Designing a nanobody against a DUF465 protein

The target is a DUF465 domain-containing protein from Sphingomonadales: MSEHGQDLHSLFPQATDRLHDLKLNDAHFRTLADRYHALLGEITPIEDGTAPASDERLEDLKKQRLALLDQIGTLIAAEPA

The starting binder is a nanobody, numbered sequentially rather than by an antibody scheme: QVQLQESGGGLVQPGGSLRLSCAASGSGFRIVMMGWYRQVPGKERELVATIDSGGSTRFADSARGRFTISRGNAKNTVYLQMNNLKPEDTAVYYCWSLYVLDNPSSTWGQGTQVTVSS

Predicted starting complex, target first:
């Protein structure tokens, strides 16, 4: 099932080569990407109504997702030193 | 939904400068990243520059050293300063943003024409 267009390739159009390069070459990126996709797997069922969660729990998951997107965005935007 | 409005395009002689602006409008959103892409007719849009919420920037090789990108005081505006413009910089320049309203999404502006001609 699709993550409702929230996967990293959907959010960062025309960055397929950059994302692929990071996936191959940056262990920190791989950790962040795995956590991001795991969070999507928790959030989507709650929003679809197939998994129970309090409003507070859902908001906490969404805050974690935002923090990961900020970190991932920084890696995608980074220039070599 | 977030809407992007570009301005600042125009006609300029080679070696000249232009400053593009893009403002994001809407309510209840947070910008994760903004940037500029450009498109020449018959080609795909290509990255020019991006800036994230923390101020980290990335440039295409063609722009590096000549262009700078910055965010405005309101943080929902991005600027592209283009110096030493060349005829090959002629294109439609599109603002792009990744934002979070309820869930993350991205959007494009309508584009602004930059023409560099002797």
């Amino acid at each position: 099932m699709s993550e409702h267009g929230q996967d990293l390739h959907s959010l960062f159009p025309q960055a397929t080569d950059r994302l692929h390069d990071l996936k191959l070459n940056d262990a920190h990126f791989r950790t962040l990407a795995d956590r991001y996709h795991a969070l999507l797997g928790e959030i989507t069922p709650i929003e679809d109504g197939t998994a129970p969660a309090s409003d507070e729990r859902l908001e906490d998951l969404k805050k974690q997702r935002l923090a990961l997107l900020d970190q991932i965005g920084t890696l995608i935007a980074a220039e070599p030193a | 939904q977030v809407q992007l409005q570009e301005s600042g395009g125009g006609l300029v002689q080679p070696g000249g400068s232009l400053r593009l602006s893009c403002a994001a409008s809407g309510s209840g959103f947070r910008i994760v990243m903004m940037g500029w892409y450009r498109q020449v007719p018959g080609k795909e849009r290509e990255l020019v520059a991006t800036i994230d919420s923390g101020g980290s920037t990335r440039f295409a090789d063609s722009a590096r050293g000549r262009f700078t990108i910055s965010r405005g005081n309101a943080k929902n505006t991005v600027y592209l300063q283009m110096n030493n413009l060349k005829p090959e910089d002629t294109a439609v320049y599109y603002c792009w943003s990744l934002y979070v309203l309820d869930n993350p999404s991205s959007t494009w502006g309508q584009g602004t024409q930059v023409t560099v001609s002797s």

All structures and outcomes here are computed predictions, not measurements.

1. The first variant changes M to F at position 33, in the binder's CDR1 loop, where methionine rests against target F12 and G73. With this substitution, the complex is predicted to be less stable. Phenylalanine keeps both neighbors, but other contacts shift, and the hydrogen bonds to target P13 and T74 disappear. The rigid ring may nudge the binder out of place. The starting design remains the running best.

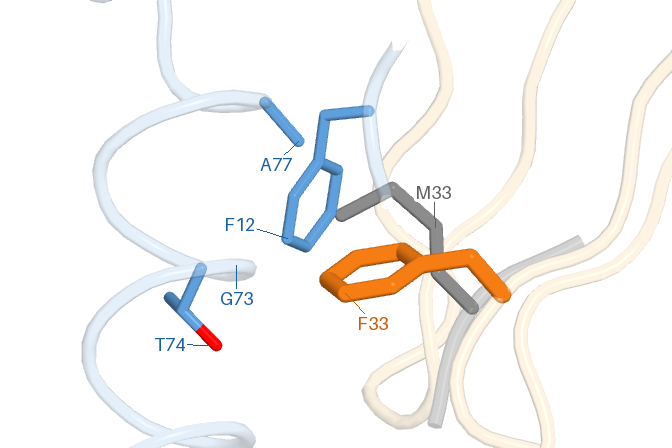
M to F at binder position 33 near target F12 and G73, with the old side chain gray, the new one orange and target residues blue. Here and below, any dashes link polar atoms that lie close in one sampled model; the text follows the consensus of the predictions, so the two can differ.

2. T to I at position 57 alters a CDR2 residue that only grazes target A77, A78 and E79. It leaves the binder's predicted hold about as it was and is not kept. Isoleucine also just brushes the surface, so its extra hydrophobicity probably has little to act on.

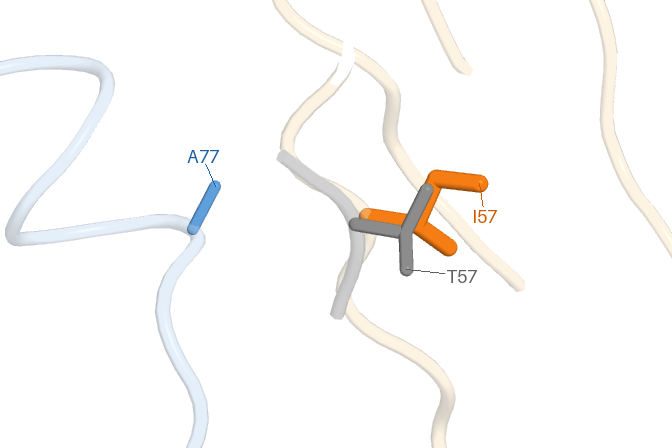
T to I at binder position 57, beside target A77.

3. The next change is R to M at position 58 in CDR2. The arginine lies against target A77 and the similarly charged R18, and its backbone hydrogen bonds to that of A77. The expected effect is a looser hold. The variant has no reliable placement on the target, so contacts cannot explain why removing an apparent charge conflict hurts.

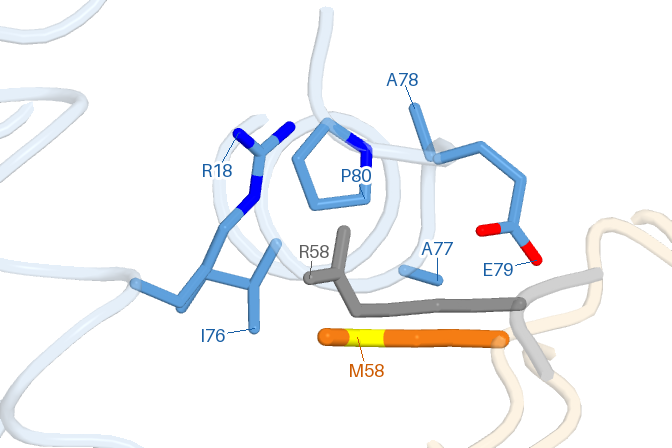
R to M at binder position 58, with target R18 and I76 through P80.

4. R to L at position 58 puts a branched hydrocarbon where arginine meets target R18 and A77. When this is modeled, the complex is destabilized. Leucine preserves the A77 interactions but does not reach R18, and binder F59 loses its backbone hydrogen bond to target E79. Arginine's reach may be worth more than its charge costs.

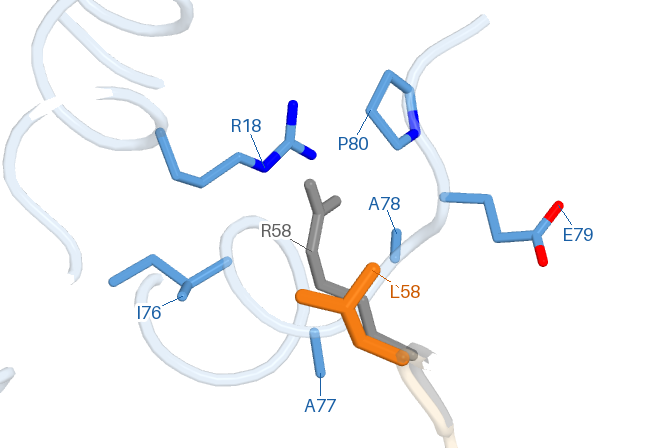
R to L at binder position 58, near target R18, A77 and E79.

5. In CDR3, V to W at position 100 replaces a small side chain nestled against target L66. The predicted interface is far worse than that of the running best. No convincing bound arrangement emerges, possibly because tryptophan's double ring cannot fit the space valine occupies.

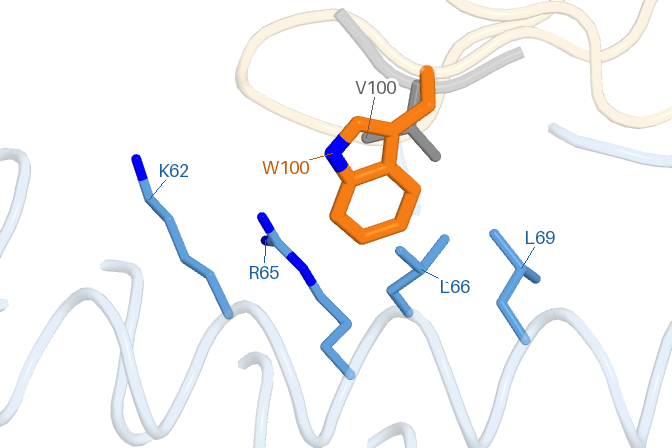
V to W at binder position 100, with target K62, R65, L66 and L69.

6. P to G at position 104 removes a CDR3 ring that sits among target Q6, L11, R65 and L69. As far as predicted binding goes, this is highly detrimental. The binder's position becomes uncertain. Proline supplies both a nonpolar surface and a stiff backbone, and glycine probably sacrifices both.

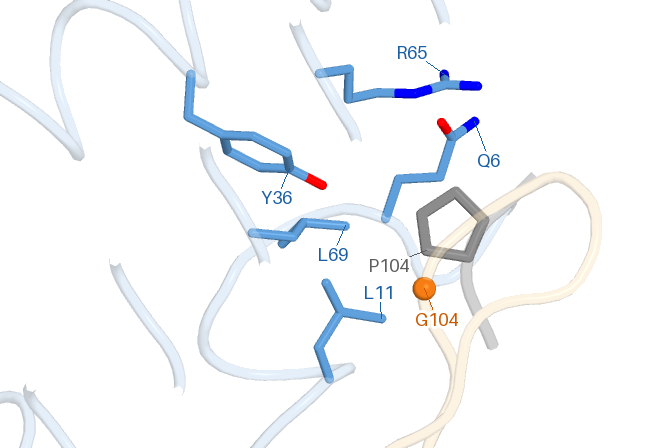
P to G at binder position 104, among target Q6, L11, Y36, R65 and L69.

7. D to L at position 52 replaces a CDR2 aspartate that hydrogen bonds to target T74. If the binder takes this substitution, the complex is expected to be about as stable as before. Leucine settles against target G73, T74 and A77, plausibly trading the bond for packing of similar value. D52 stays.

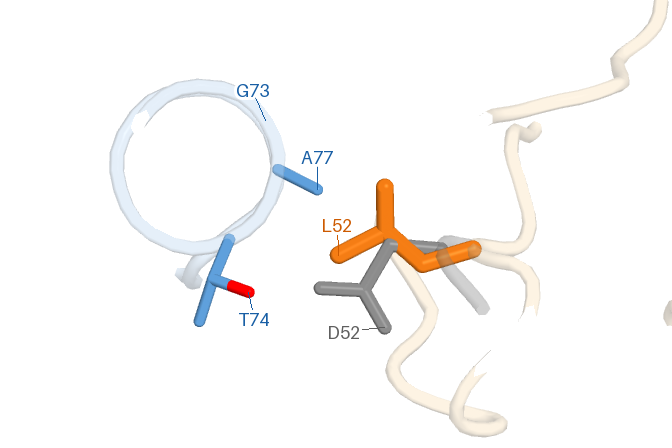
D to L at binder position 52, facing target G73, T74 and A77.

8. V to I at position 100 adds a single carbon to the valine touching target L66. It leaves the predicted hold looser than that of the running best. Isoleucine still touches L66, so the contacts offer no clear cause. Together with the tryptophan result, this suggests a site with little spare room.

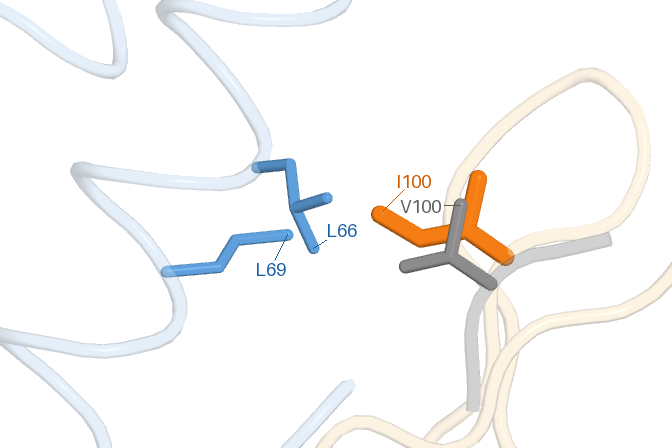
V to I at binder position 100, beside target L66 and L69.

9. R to E at position 58 reverses the charge of the side chain lying against target R18 and A77. The computed effect is a weaker grip. Although an acid might seem a natural partner for R18, the variant finds no dependable binding position. Charge pairing alone appears to be a poor guide here.

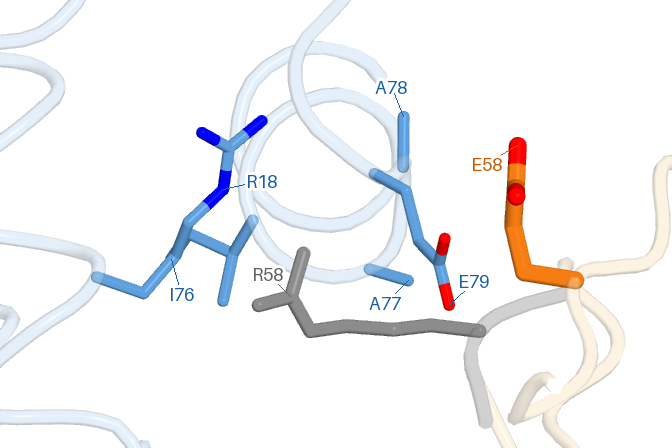
R to E at binder position 58, near target R18, A77 and E79.

10. S to G at position 56 strips away a CDR2 side chain that skims target T74 and A77. In the model, the stability of the complex is essentially unaffected. Glycine makes no lasting contact, which suggests serine contributes little to begin with. The substitution is not carried forward.

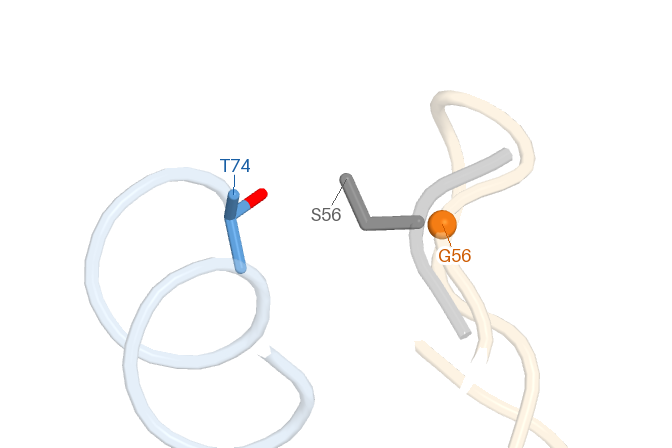
S to G at binder position 56, near target T74.

11. R to H at position 30 changes a CDR1 residue that leans on target L66 and forms a salt bridge with D70. The predicted interface improves, and this variant becomes the running best. Histidine retains the L66 contact and both packs against and hydrogen bonds to D70, while binder V32 gains contact with target L69. The compact ring may allow a closer fit that outweighs the lost salt bridge.

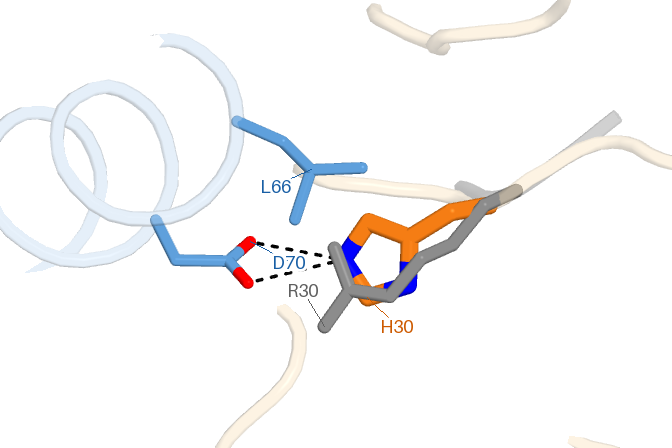
R to H at binder position 30, with target L66 and D70.

12. With H30 in place, L to F at position 98 enlarges a CDR3 residue seated on target L11 and F12. For modeled binding, this is strongly detrimental. The ring additionally reaches target L69, but binder Y37 loses its interactions with target P13, and binder N103 loses its hydrogen bond to target E47. Accommodating the ring seems to disturb other parts of the interface.

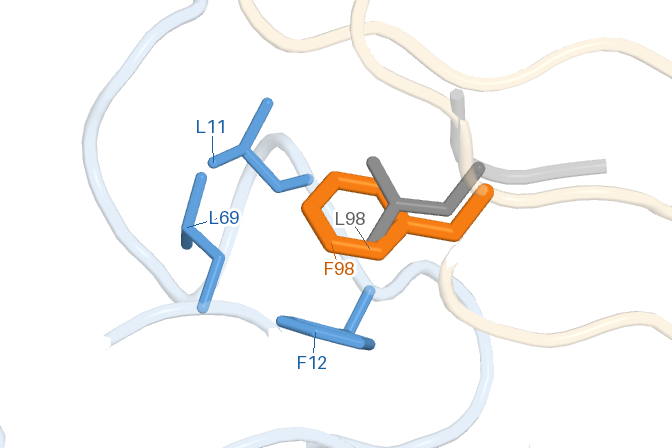
L to F at binder position 98, against target L11, F12 and L69.

13. R to Y at position 58 replaces an arginine that, in the running best, touches target R18 and A77 and hydrogen bonds to the backbone of I76. With tyrosine, the complex is predicted to be less stable. The ring contacts target A77 and E79, which apparently does not compensate for losing R18 and I76.

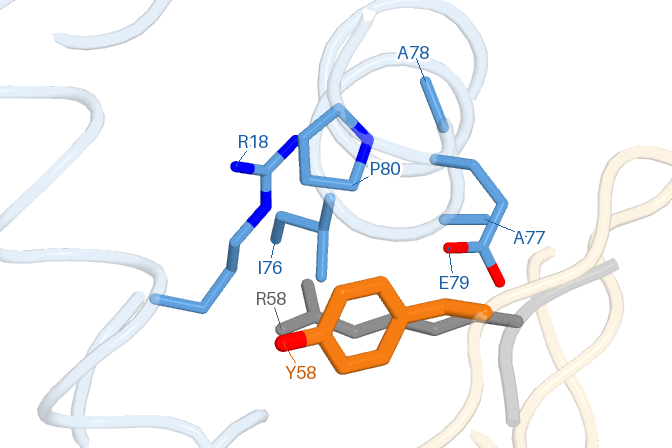
R to Y at binder position 58, near target R18, I76, A77 and E79.

14. G to S at position 54 adds a small polar side chain at a CDR2 site with no consistent target contact. It tightens the predicted hold, and S54 joins H30 in the running best. Serine only grazes target T74, too little to explain the gain. One possibility is that replacing flexible glycine steadies the loop.

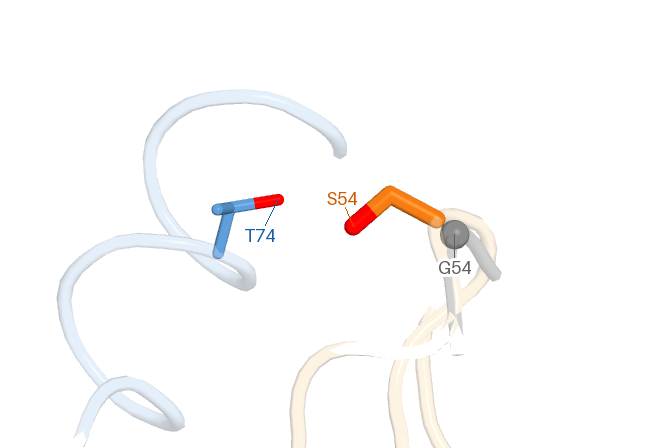
G to S at binder position 54, near target T74.

15. The change here is L to W at position 98, where leucine meets target L11 and F12. The expected effect is a looser hold. Tryptophan adds contacts with target L8, L69 and I76, yet binder Y37 again loses its interactions with target P13. That shared loss may account for both aromatic results, though size does not explain why phenylalanine suffers more.

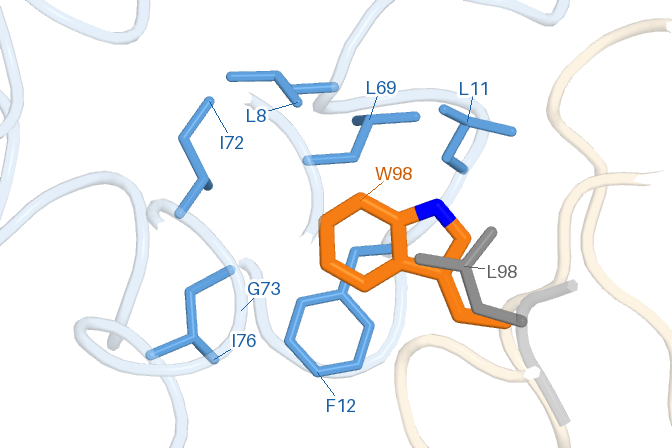
L to W at binder position 98, among target L8, L11, F12, L69 and I76.

16. D to Q at position 102 neutralizes a CDR3 acid that pairs with target K62, sits near the negative E47 and bonds to R65 through its backbone. When modeled, the complex is about equally stable, so D102 stays. Only the backbone hydrogen bond survives, and the lost attraction and relieved repulsion may roughly cancel.

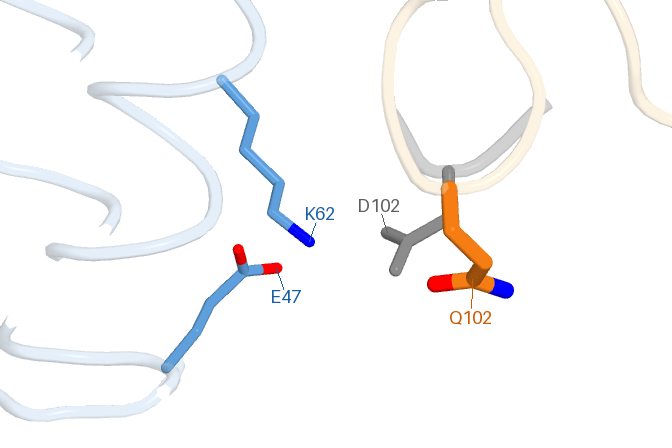
D to Q at binder position 102, with target E47 and K62.

17. V takes the place of R at position 58, shortening the residue that touches target R18 and shares a backbone hydrogen bond with A77. The predicted interface is far worse than that of the running best. Valine touches A77 without that bond, and binder H30, M33 and Y37 lose packing against target D70, F12 and P13, respectively. Branching next to the backbone may shift how the whole binder sits.

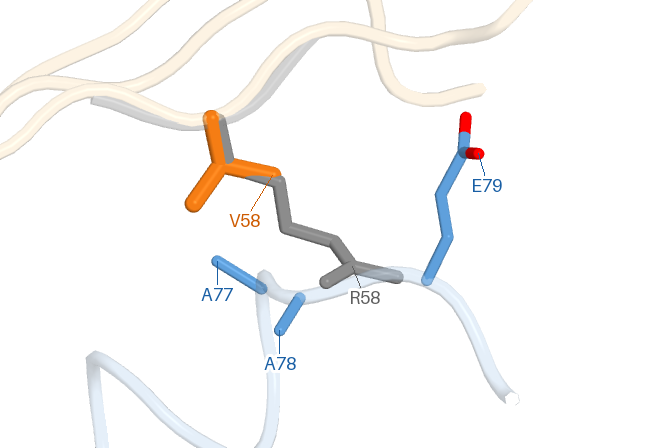
R to V at binder position 58, with the old binder overlaid on the new pose near target A77, A78 and E79.

18. S to L at position 56 puts a larger, nonpolar side chain where serine brushes target T74 and A77. As far as predicted binding goes, this is beneficial, and it is kept. Leucine lies across target T74, A77 and A78, although binder D52 gives up its packing against T74. It probably covers a patch of methyl groups that serine and glycine are too short to use.

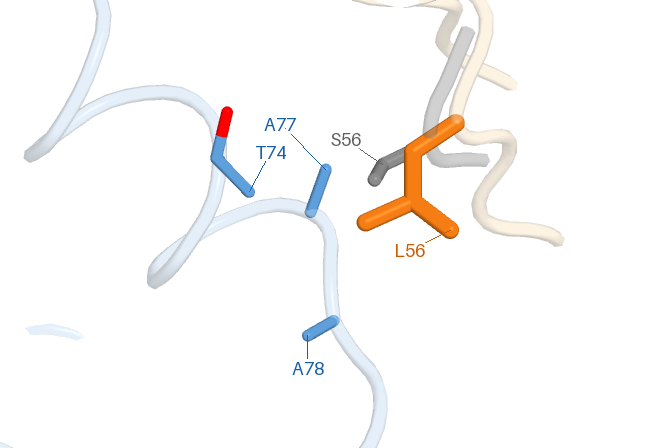
S to L at binder position 56, facing target T74, A77 and A78.

The best design overall combines R to H at position 30, G to S at position 54 and S to L at position 56. It is predicted to bind far better than the start, with moderate confidence in the modeled interface.

Its sequence is: QVQLQESGGGLVQPGGSLRLSCAASGSGFHIVMMGWYRQVPGKERELVATIDSSGLTRFADSARGRFTISRGNAKNTVYLQMNNLKPEDTAVYYCWSLYVLDNPSSTWGQGTQVTVSS

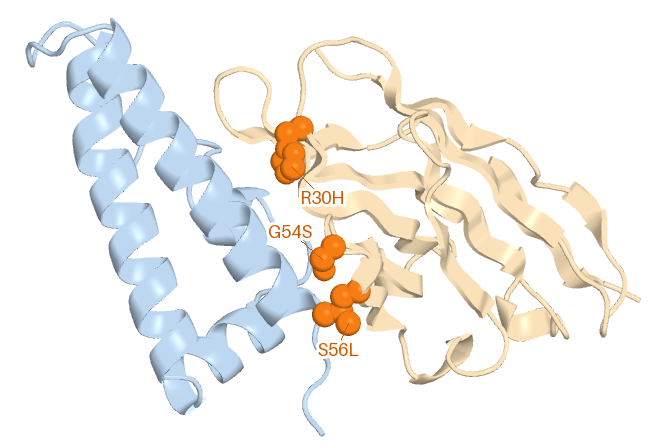
The whole final complex, with the target pale blue, the binder pale orange and the substituted side chains as orange spheres.

What does this target want from a binder? The predictions favor compact nonpolar side chains against target L11, F12, L66 and L69, supplied by binder M33, L98, V100 and P104. Around them, binder Y37, W96 and W108 cover target P13, and binder N103 hydrogen bonds to target E47 and R65, though no variant tests these four directly.

In the binder's CDR1 and CDR2 loops, the predictions favor histidine at position 30 against target D70, serine over glycine at 54, and leucine at 56 to cover target T74, A77 and A78. They also favor arginine at binder position 58 over every replacement tried, despite the nearby target R18. Binder positions 52, 57 and 102 each tolerate the one alternative tested.

The changes to avoid, on this computed evidence, are extra bulk at binder positions 33, 98 and 100, glycine at 104, and replacing R58 merely to remove a charge conflict. New contacts appear to help most when they leave the rest of the interface largely in place.